Engineer: The target is the S1 motif domain of polyribonucleotide nucleotidyltransferase from Aster yellows witches'-broom phytoplasma: GTCYQASILRFLSDKQGKMIGAVAQVCPGIEGLIHVNKMKFQKITDVLKIGETVLVKCTKINERGRIDFLLLPKK

The starting antibody Fv, each chain numbered sequentially: VH: QVQLVQSGAEVKKPGASVKVSCKGSGYNFKNSLIHWVRQAPGQRLEWIGEILPKNGLTKYNQKFKGRVTLTVDISASTAYMELSSLRSEDTAVYYCARIQNLDYFDIWGQGTLVTVSS VL: DVVMTQSPLSLPVTPGEPASISCRSSQSLLEEDLDSLLNWYLQKPGQSPQLLIYGGSHRFSGVPDRFSGSGSGTDFTLKISRVEAEDVGVYYCMQAFYSPRTFGQGTKVEIK

This is the structural model for those sequences.
């Protein structure tokens, strides 16, 4: 439930090649996925850039141990 | 032209260090990941690590932890890989490669042969 | 580390004939709505690797349509519908889903 600052490292695509996710890192060894389908409206590259620092909230850890992040508005 | 240009071949003795440079041009250097990969003669490619130039954030293959250091000089659009305590097994061609957006290496440097011999 | 296993390791081909290369991952690369992060690279003699296929099946820009990738989860295939002389080299699959990123052994394609 705590908010974290994270750096955008790279993007991930779906089976049609559309960029729908971003990998973000909070600190060494702690990475998570921001998924555009949960953001509802936008192509991920329209709202995020590599190297950008964003605020995220951990929403769950999936069965493989991957952290899911919700992108939060700045401020 | 987007390209990555690496420094020239090196011959080193066991126990020494080597620092390979990788200069990026034709794109916004600080906003793309730089990865390092090596290939020993007749062997598969082996991932060494990555660096995000904008903030120096690194990730290393545990195999090399403690011996490899990745750094950048943003003003020179150049990434560096330093490998210490060299052994003969470190003889390889070392490549830098870029991730622009999607998770694949779209541009590779020309490679730098590092030979470690007594 | 995730082990990537290619077969065959050596693939002599006659120009104009098809070629098929298999790549198996020791761990599933399947994730919900996402591509399997499985990329194919070609290293031509004396050159750096170059990207052919990403996400298991997407051709990179400029790659001829004789190259195709398929598969998901643990089993992936690269096909060349009609091999040309310029296609010789070593083909590598690489998974980018787990850290560290790992490559297959390579498949050397050569003209017989």
């Amino acid at each position: 439930g705590t908010c974290y600052q994270a750096s955008i490292l790279r993007f991930l695509s779906d089976k049609q090649g559309k960029m729908i996710g971003a990998v973000a890192q909070v600190c060494p060894g702690i990475e998570g996925l921001i998924h555009v389908n949960k953001m509802k409206f936008q192509k991920i590259t329209d709202v995020l850039k590599i190297g950008e620092t964003v605020l995220v909230k951990c929403t769950k850890i999936n069965e493989r141990g991957r952290i899911d992040f919700l992108l939060l508005p700045k401020k | 032209q987007v390209q990555l240009v690496q420094s020239g071949a090196e011959v080193k003795k066991p126990g020494a260090s080597v620092k390979v440079s990788c200069k990026g041009s034709g794109y916004n250097f600080k906003n793309s990941l730089i990865h390092w990969v090596r290939q020993a003669p007749g062997q598969r490619l082996e991932w060494i690590g990555e660096i995000l130039p904008k903030n120096g954030l690194t990730k290393y293959n545990q195999k090399f932890k403690g011996r490899v250091t990745l750094t950048v000089d943003i003003s020179a659009s150049t990434a560096y890989m330093e490998l210490s305590s060299l052994r003969s097994e470190d003889t390889a061609v070392y490549y830098c490669a870029r991730i622009q957006n999607l998770d694949y290496f779209d541009i590779w440097g020309q490679g730098t042969l590092v030979t470690v011999s007594s | 580390d995730v082990v990537m296993t290619q077969s065959p390791l050596s693939l002599p081909v006659t120009p104009g004939e098809p070629a098929s290369i298999s790549c198996r991952s020791s761990q599933s690369l399947l994730e919900e709505d996402l591509d399997s992060l499985l990329n194919w690279y070609l290293q031509k003699p004396g050159q750096s690797p170059q990207l052919l296929i990403y996400g298991g099946s997407h051709r990179f820009s400029g790659v001829p349509d004789r190259f195709s990738g398929s598969g998901s989860g643990t089993d992936f295939t690269l096909k060349i519908s009609r091999v040309e002389a310029e296609d010789v080299g070593v083909y590598y699959c690489m998974q980018a889903f787990y850290s560290p990123r790992t490559f297959g052994q390579g498949t050397k394609v050569e003209i017989k």

Analyst: All structures and binding effects here are computed, not measured.

Engineer: Is binding better after heavy S to T at position 32 and L to F at position 57?

Analyst: No, it is predicted to be far worse. Heavy S32 grazes target I50, and heavy L57 rests against target Q25. The variant has no reliable pose, and neither replacement can be singled out.

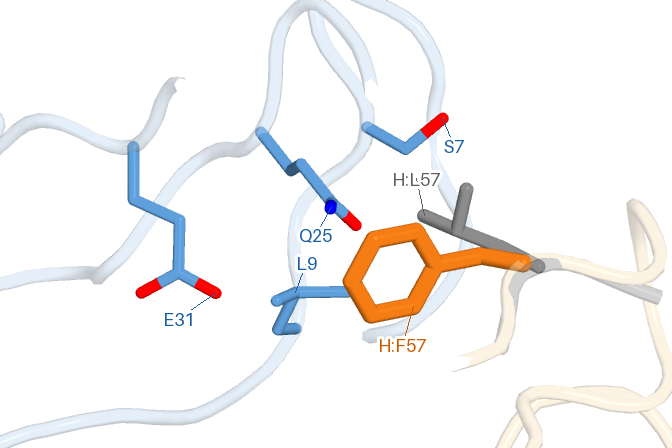
Heavy L to F at position 57, overlaid on the earlier pose (old side chain gray, new orange), with target S7, L9, Q25 and E31 in blue. In every panel, a dashed line is a polar contact in that particular model; the text goes by what most predictions agree on, which may be fewer bonds.

Engineer: How would you classify heavy N to Q at position 101?

Analyst: Neutral for predicted affinity. Both residues touch target F11 and share a backbone hydrogen bond with it, so the extra length apparently adds little. Heavy N101 stays.

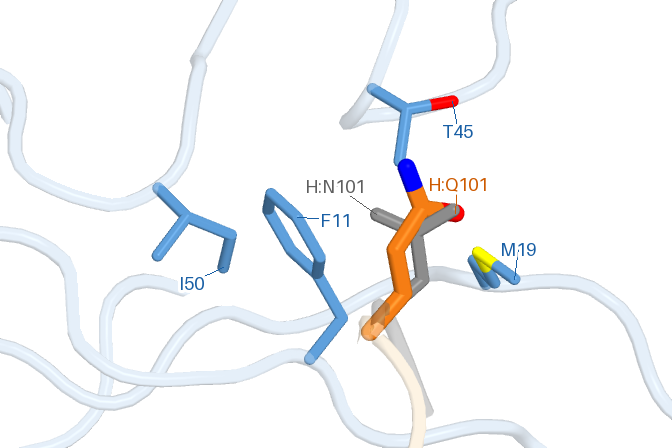
Heavy N to Q at position 101, with target F11 and M19.

Engineer: True or false: light L to D at position 30 with L to I at position 34 strengthens binding.

Analyst: True, predicted binding improves, making this the running best. Light D30 keeps the backbone hydrogen bond to target R64. Light I34 retains target L12 but loses I20 and K15, whose backbone now bonds to light H58. Either replacement could be responsible.

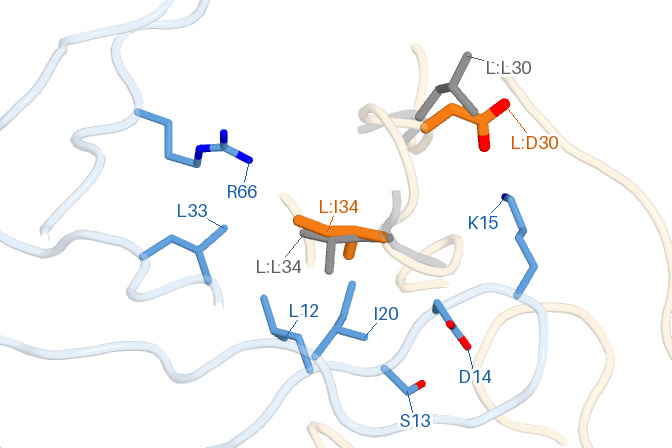
Light L to I at position 34 and L to D at position 30, with target L12, K15 and I20.

Engineer: Do heavy Q to N at position 100, heavy D to Y at position 103 and light D to Y at position 35 loosen the hold?

Analyst: Yes, the modelled hold is greatly reduced, with no dependable pose. Heavy Q100 only brushes target I50, but heavy D103 forms a salt bridge with target R10, and light D35 hydrogen-bonds to target S13. Lost charge or added bulk may be responsible.

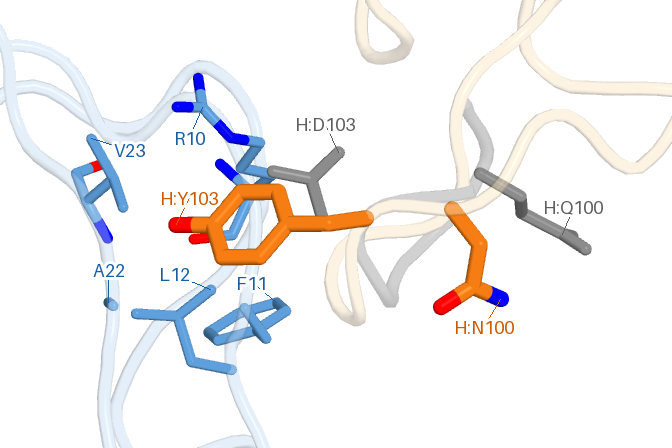
Heavy D to Y at position 103 and Q to N at position 100, overlaid near target R10 and F11.

Engineer: Do heavy N to R at position 31 and N to G at position 101 weaken or strengthen association?

Analyst: They strengthen it in the prediction, and both carry forward. Where heavy N31 grazes target I50, the longer arginine bonds to that residue's backbone and lies against target K49. Heavy G101 loses packing with target F11 but keeps the backbone bond, which needs no side chain.

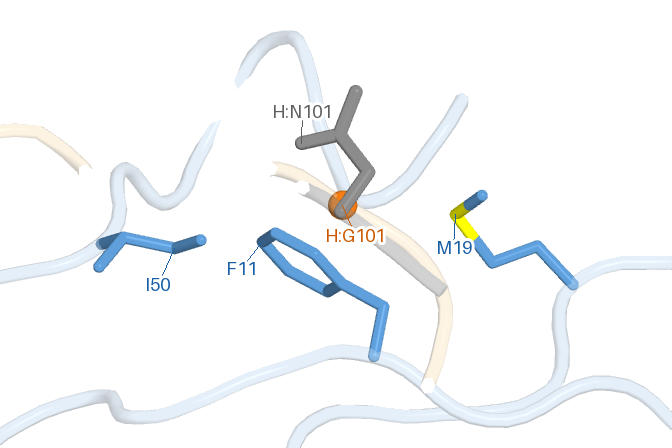
Heavy N to G at position 101, with target F11, M19 and I50.

Engineer: Is binding better after heavy L to V at position 57 and D to T at position 103?

Analyst: No, computed binding is far worse, and the pose is uncertain. Valine shortens the side chain meeting target Q25, while neutral threonine cannot form the salt bridge to target R10, plausibly the greater loss.

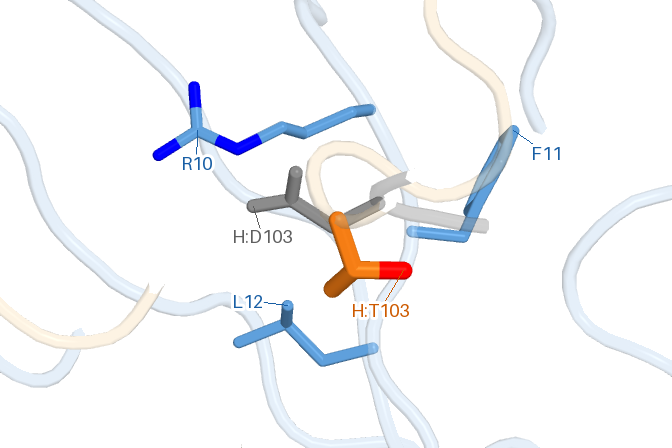
Heavy D to T at position 103, overlaid near target R10, F11 and L12.

Engineer: Classify heavy K to Y at position 59 with D to F at position 103.

Analyst: Predicted to be strongly affinity-reducing, with no trustworthy pose. Heavy K59 pairs with target E31, and heavy D103 with target R10. Uncharged rings can preserve neither salt bridge.

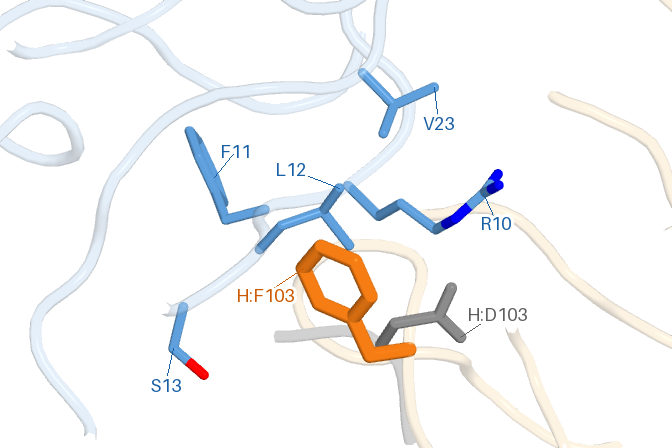
Heavy D to F at position 103, overlaid near target R10 and F11.

Engineer: True or false: heavy R to N at position 31, light I to L at position 34 and light H to N at position 58 strengthen binding.

Analyst: False; predicted binding gets much weaker. Beforehand, heavy R31 meets target K49 and I50, light I34 meets target L12, L33 and R66, and light H58 meets target G17. Without a reliable new pose, which contacts suffer is unclear.

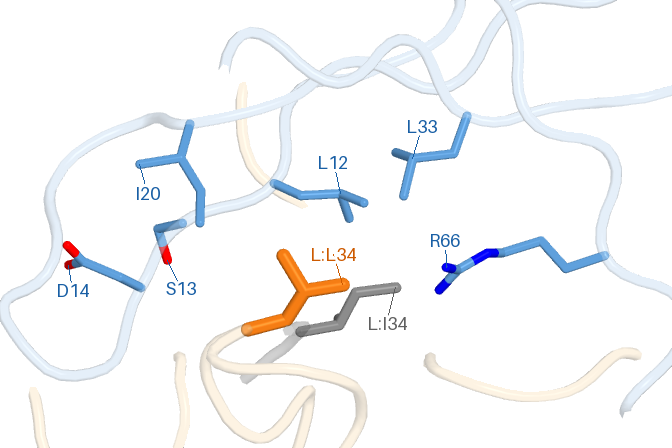
Light I to L at position 34, with target L12, L33 and R66.

Engineer: Do heavy L to N at position 57 and light D to Y at position 35 reduce the hold?

Analyst: Yes, the expected hold drops sharply, leaving no settled pose. Heavy L57 touches target Q25, and light D35 lies backbone to backbone with target S13, where tyrosine may be too bulky.

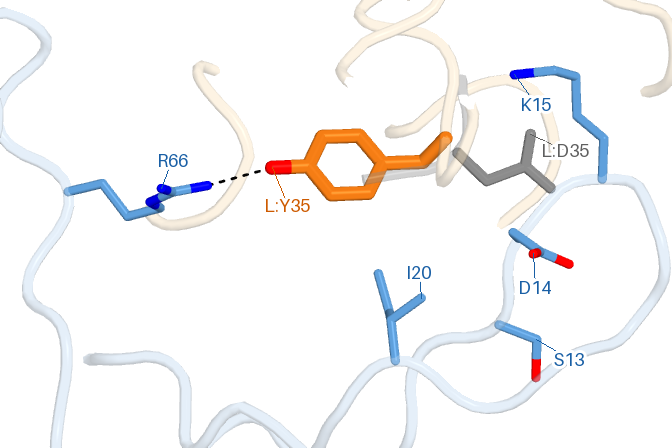
Light D to Y at position 35, with target S13, D14 and K15.

Engineer: Do heavy I to W at position 99 and light E to R at position 31 weaken or strengthen association?

Analyst: They greatly weaken modelled association, and no clear pose emerges. Tryptophan may crowd target R10, which heavy I99 touches. Light E31 forms salt bridges with target R64 and R66, so reversing its charge probably brings repulsion.

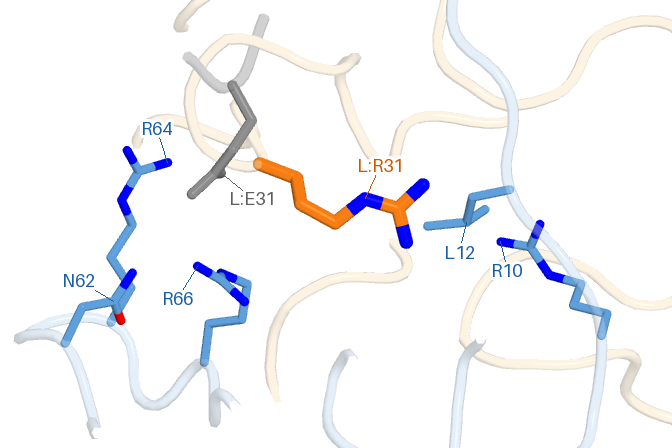
Light E to R at position 31, with target N62, R64 and R66.

Engineer: Is binding better after light H to N at position 58 alone?

Analyst: No, it is predicted to be worse. Histidine rests against target G17, whereas asparagine only skims Q16 and G17. The ring's packing seems useful, and a new bond from heavy K54 to target G51 does not compensate.

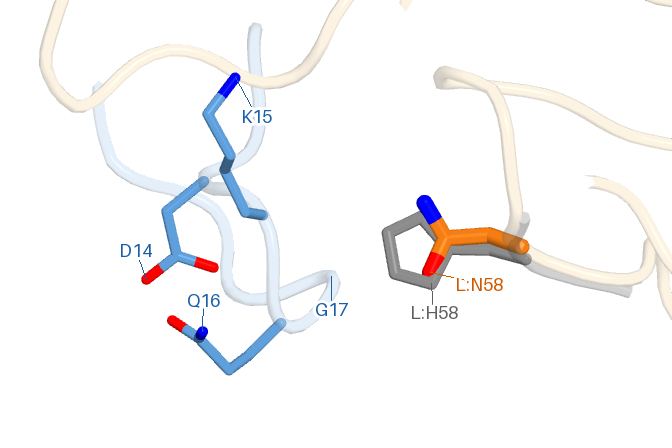
Light H to N at position 58, with target Q16 and G17.

Engineer: Classify light R to Y at position 101.

Analyst: Strongly affinity-reducing in the prediction, with no credible pose. Light R101 sits near target R10, so removing a like charge might seem helpful. The contacts do not explain this result.

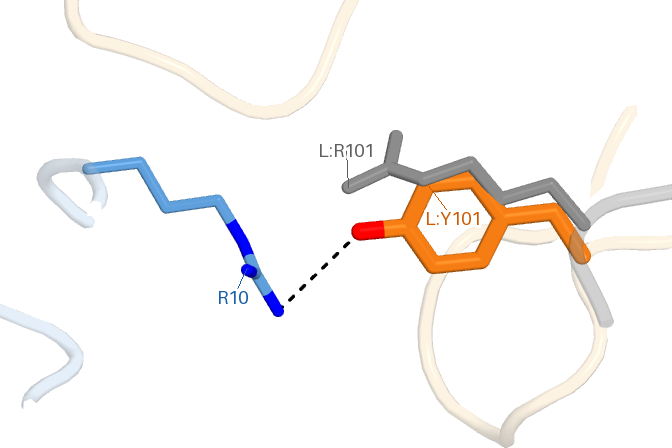
Light R to Y at position 101, with target R10.

Engineer: True or false: heavy K to T at position 30 strengthens binding.

Analyst: True, computed binding improves, giving a new running best. Both residues merely brush target I50 and G51, so the benefit may be indirect. Elsewhere, light D30 gains a salt bridge with target K15, while heavy L57 loses its packing against target Q25.

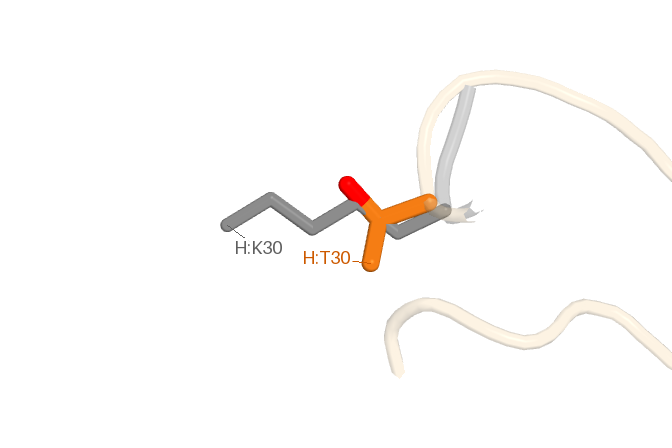
Heavy K to T at position 30, with no target residue close enough to draw.

Engineer: Do heavy G to D at position 101, heavy D to L at position 103 and light S to E at position 36 loosen the hold?

Analyst: Yes, the predicted hold is far weaker, and the pose unresolved. Heavy G101 bonds to target F11, and light S36 grazes target K15. Leucine forfeits the salt bridge to target R10, and acids added elsewhere apparently cannot substitute.

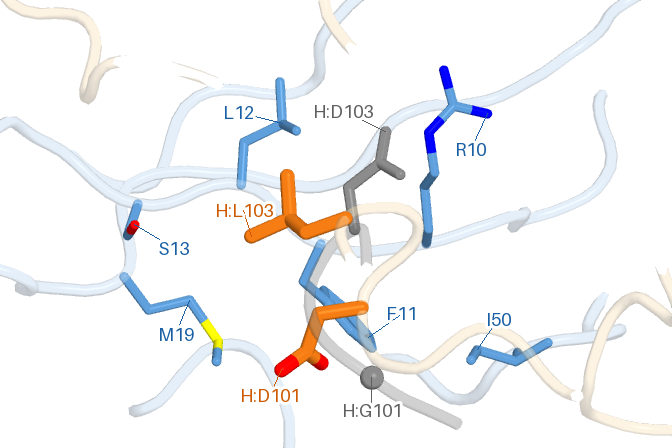
Heavy G to D at position 101 and D to L at position 103, overlaid near target R10 and F11.

Engineer: Do heavy Q to F at position 100, light D to R at position 35 and light F to E at position 97 weaken or strengthen association?

Analyst: They severely weaken computed association, leaving no dependable pose. Heavy Q100 and light F97 make only glancing contact in the running best. That casts suspicion on the long arginine beside target S13, though this trial does not isolate it.

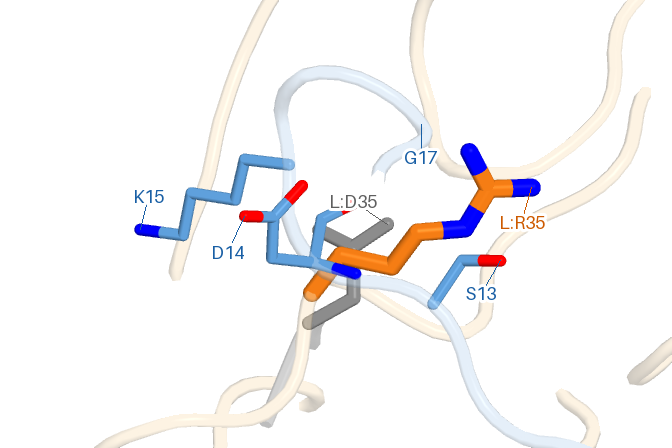
Light D to R at position 35, with target S13, D14 and K15.

Engineer: Is binding better after light H to Y at position 58?

Analyst: No, modelled binding is worse. Tyrosine keeps histidine's packing and adds hydrogen bonds to the backbone of target K15, Q16 and G17, while light D35 loses a bond to target S13. The larger ring may disturb the neighbouring fit, but the contacts give no clear explanation.

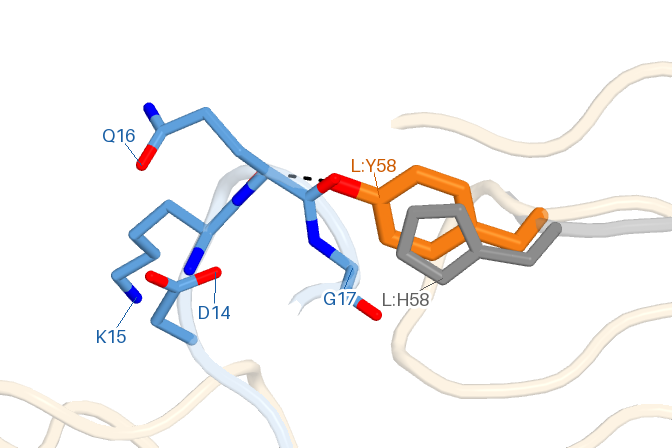
Light H to Y at position 58, with target K15, Q16 and G17.

Engineer: Classify heavy L to D at position 57 with light D to A at position 35 and light Y to Q at position 98.

Analyst: Predicted to be affinity-enhancing, so all three are kept. Light A35 retains only the backbone bond to target S13, suggesting a small residue suffices. Heavy D57 hardly reaches target Q25, and light Q98 gives up a faint contact with target R64. Light H58 gains a bond to target K15, but light D30 and E31 each lose a salt bridge, leaving the gain's source unclear.

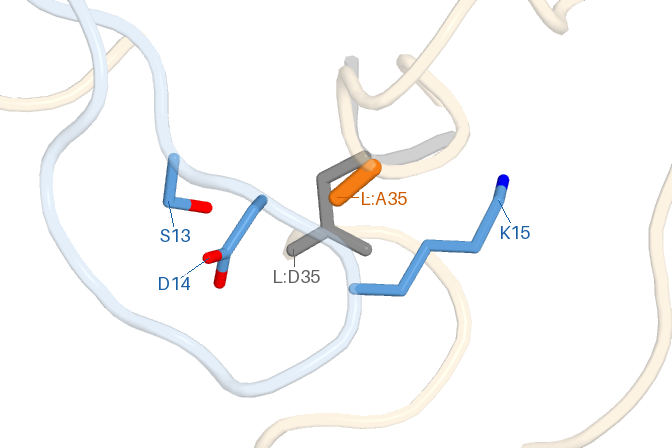
Light D to A at position 35, with target S13, D14 and K15.

Engineer: True or false: heavy R to L at position 31 with N to S at position 55 strengthens binding.

Analyst: False; expected binding is far weaker, with no reliable pose. Leucine cannot reproduce arginine's hydrogen bond to target I50, and serine may be too short for asparagine's bond to target S7.

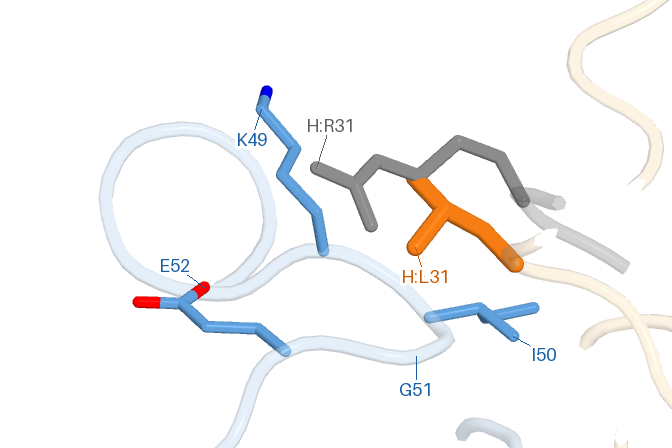
Heavy R to L at position 31, overlaid near target K49 and I50.

Engineer: Which design is best overall?

Analyst: The one carrying heavy T30, R31, D57 and G101 with light D30, I34, A35 and Q98. It is predicted to bind far better than the start, with moderate confidence in its interface: VH: QVQLVQSGAEVKKPGASVKVSCKGSGYNFTRSLIHWVRQAPGQRLEWIGEILPKNGDTKYNQKFKGRVTLTVDISASTAYMELSSLRSEDTAVYYCARIQGLDYFDIWGQGTLVTVSS VL: DVVMTQSPLSLPVTPGEPASISCRSSQSLDEEDIASLLNWYLQKPGQSPQLLIYGGSHRFSGVPDRFSGSGSGTDFTLKISRVEAEDVGVYYCMQAFQSPRTFGQGTKVEIK

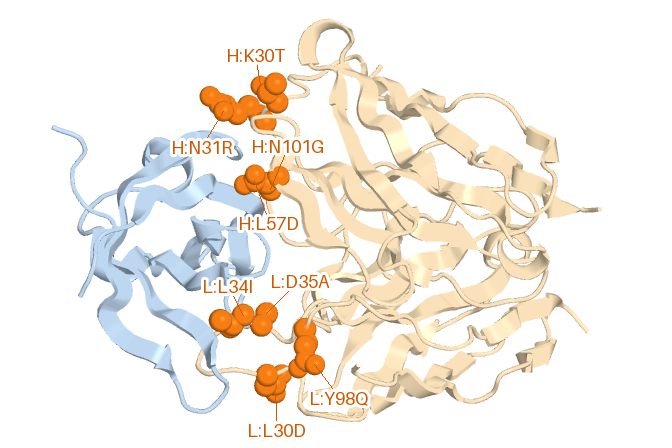
The final complex, target pale blue and binder pale orange, with changed side chains as orange spheres.

Engineer: What does this target want from a binder?

Analyst: The predictions favor an acid at heavy 103 facing target R10, and backbone bonds to target F11 and S13, for which small residues suffice at heavy 101 and light 35. Hydrophobic heavy L33, I99 and L102 and light I34 cover that strand. Around it, they favor heavy R31 and N55 for hydrogen bonds, heavy K59 opposite target E31, an acid at light 31 near target R66, and light H58 and R101. They discourage bulk at light 35, positive charge at light 31 and replacing heavy D103, although those warnings all come from combined replacements.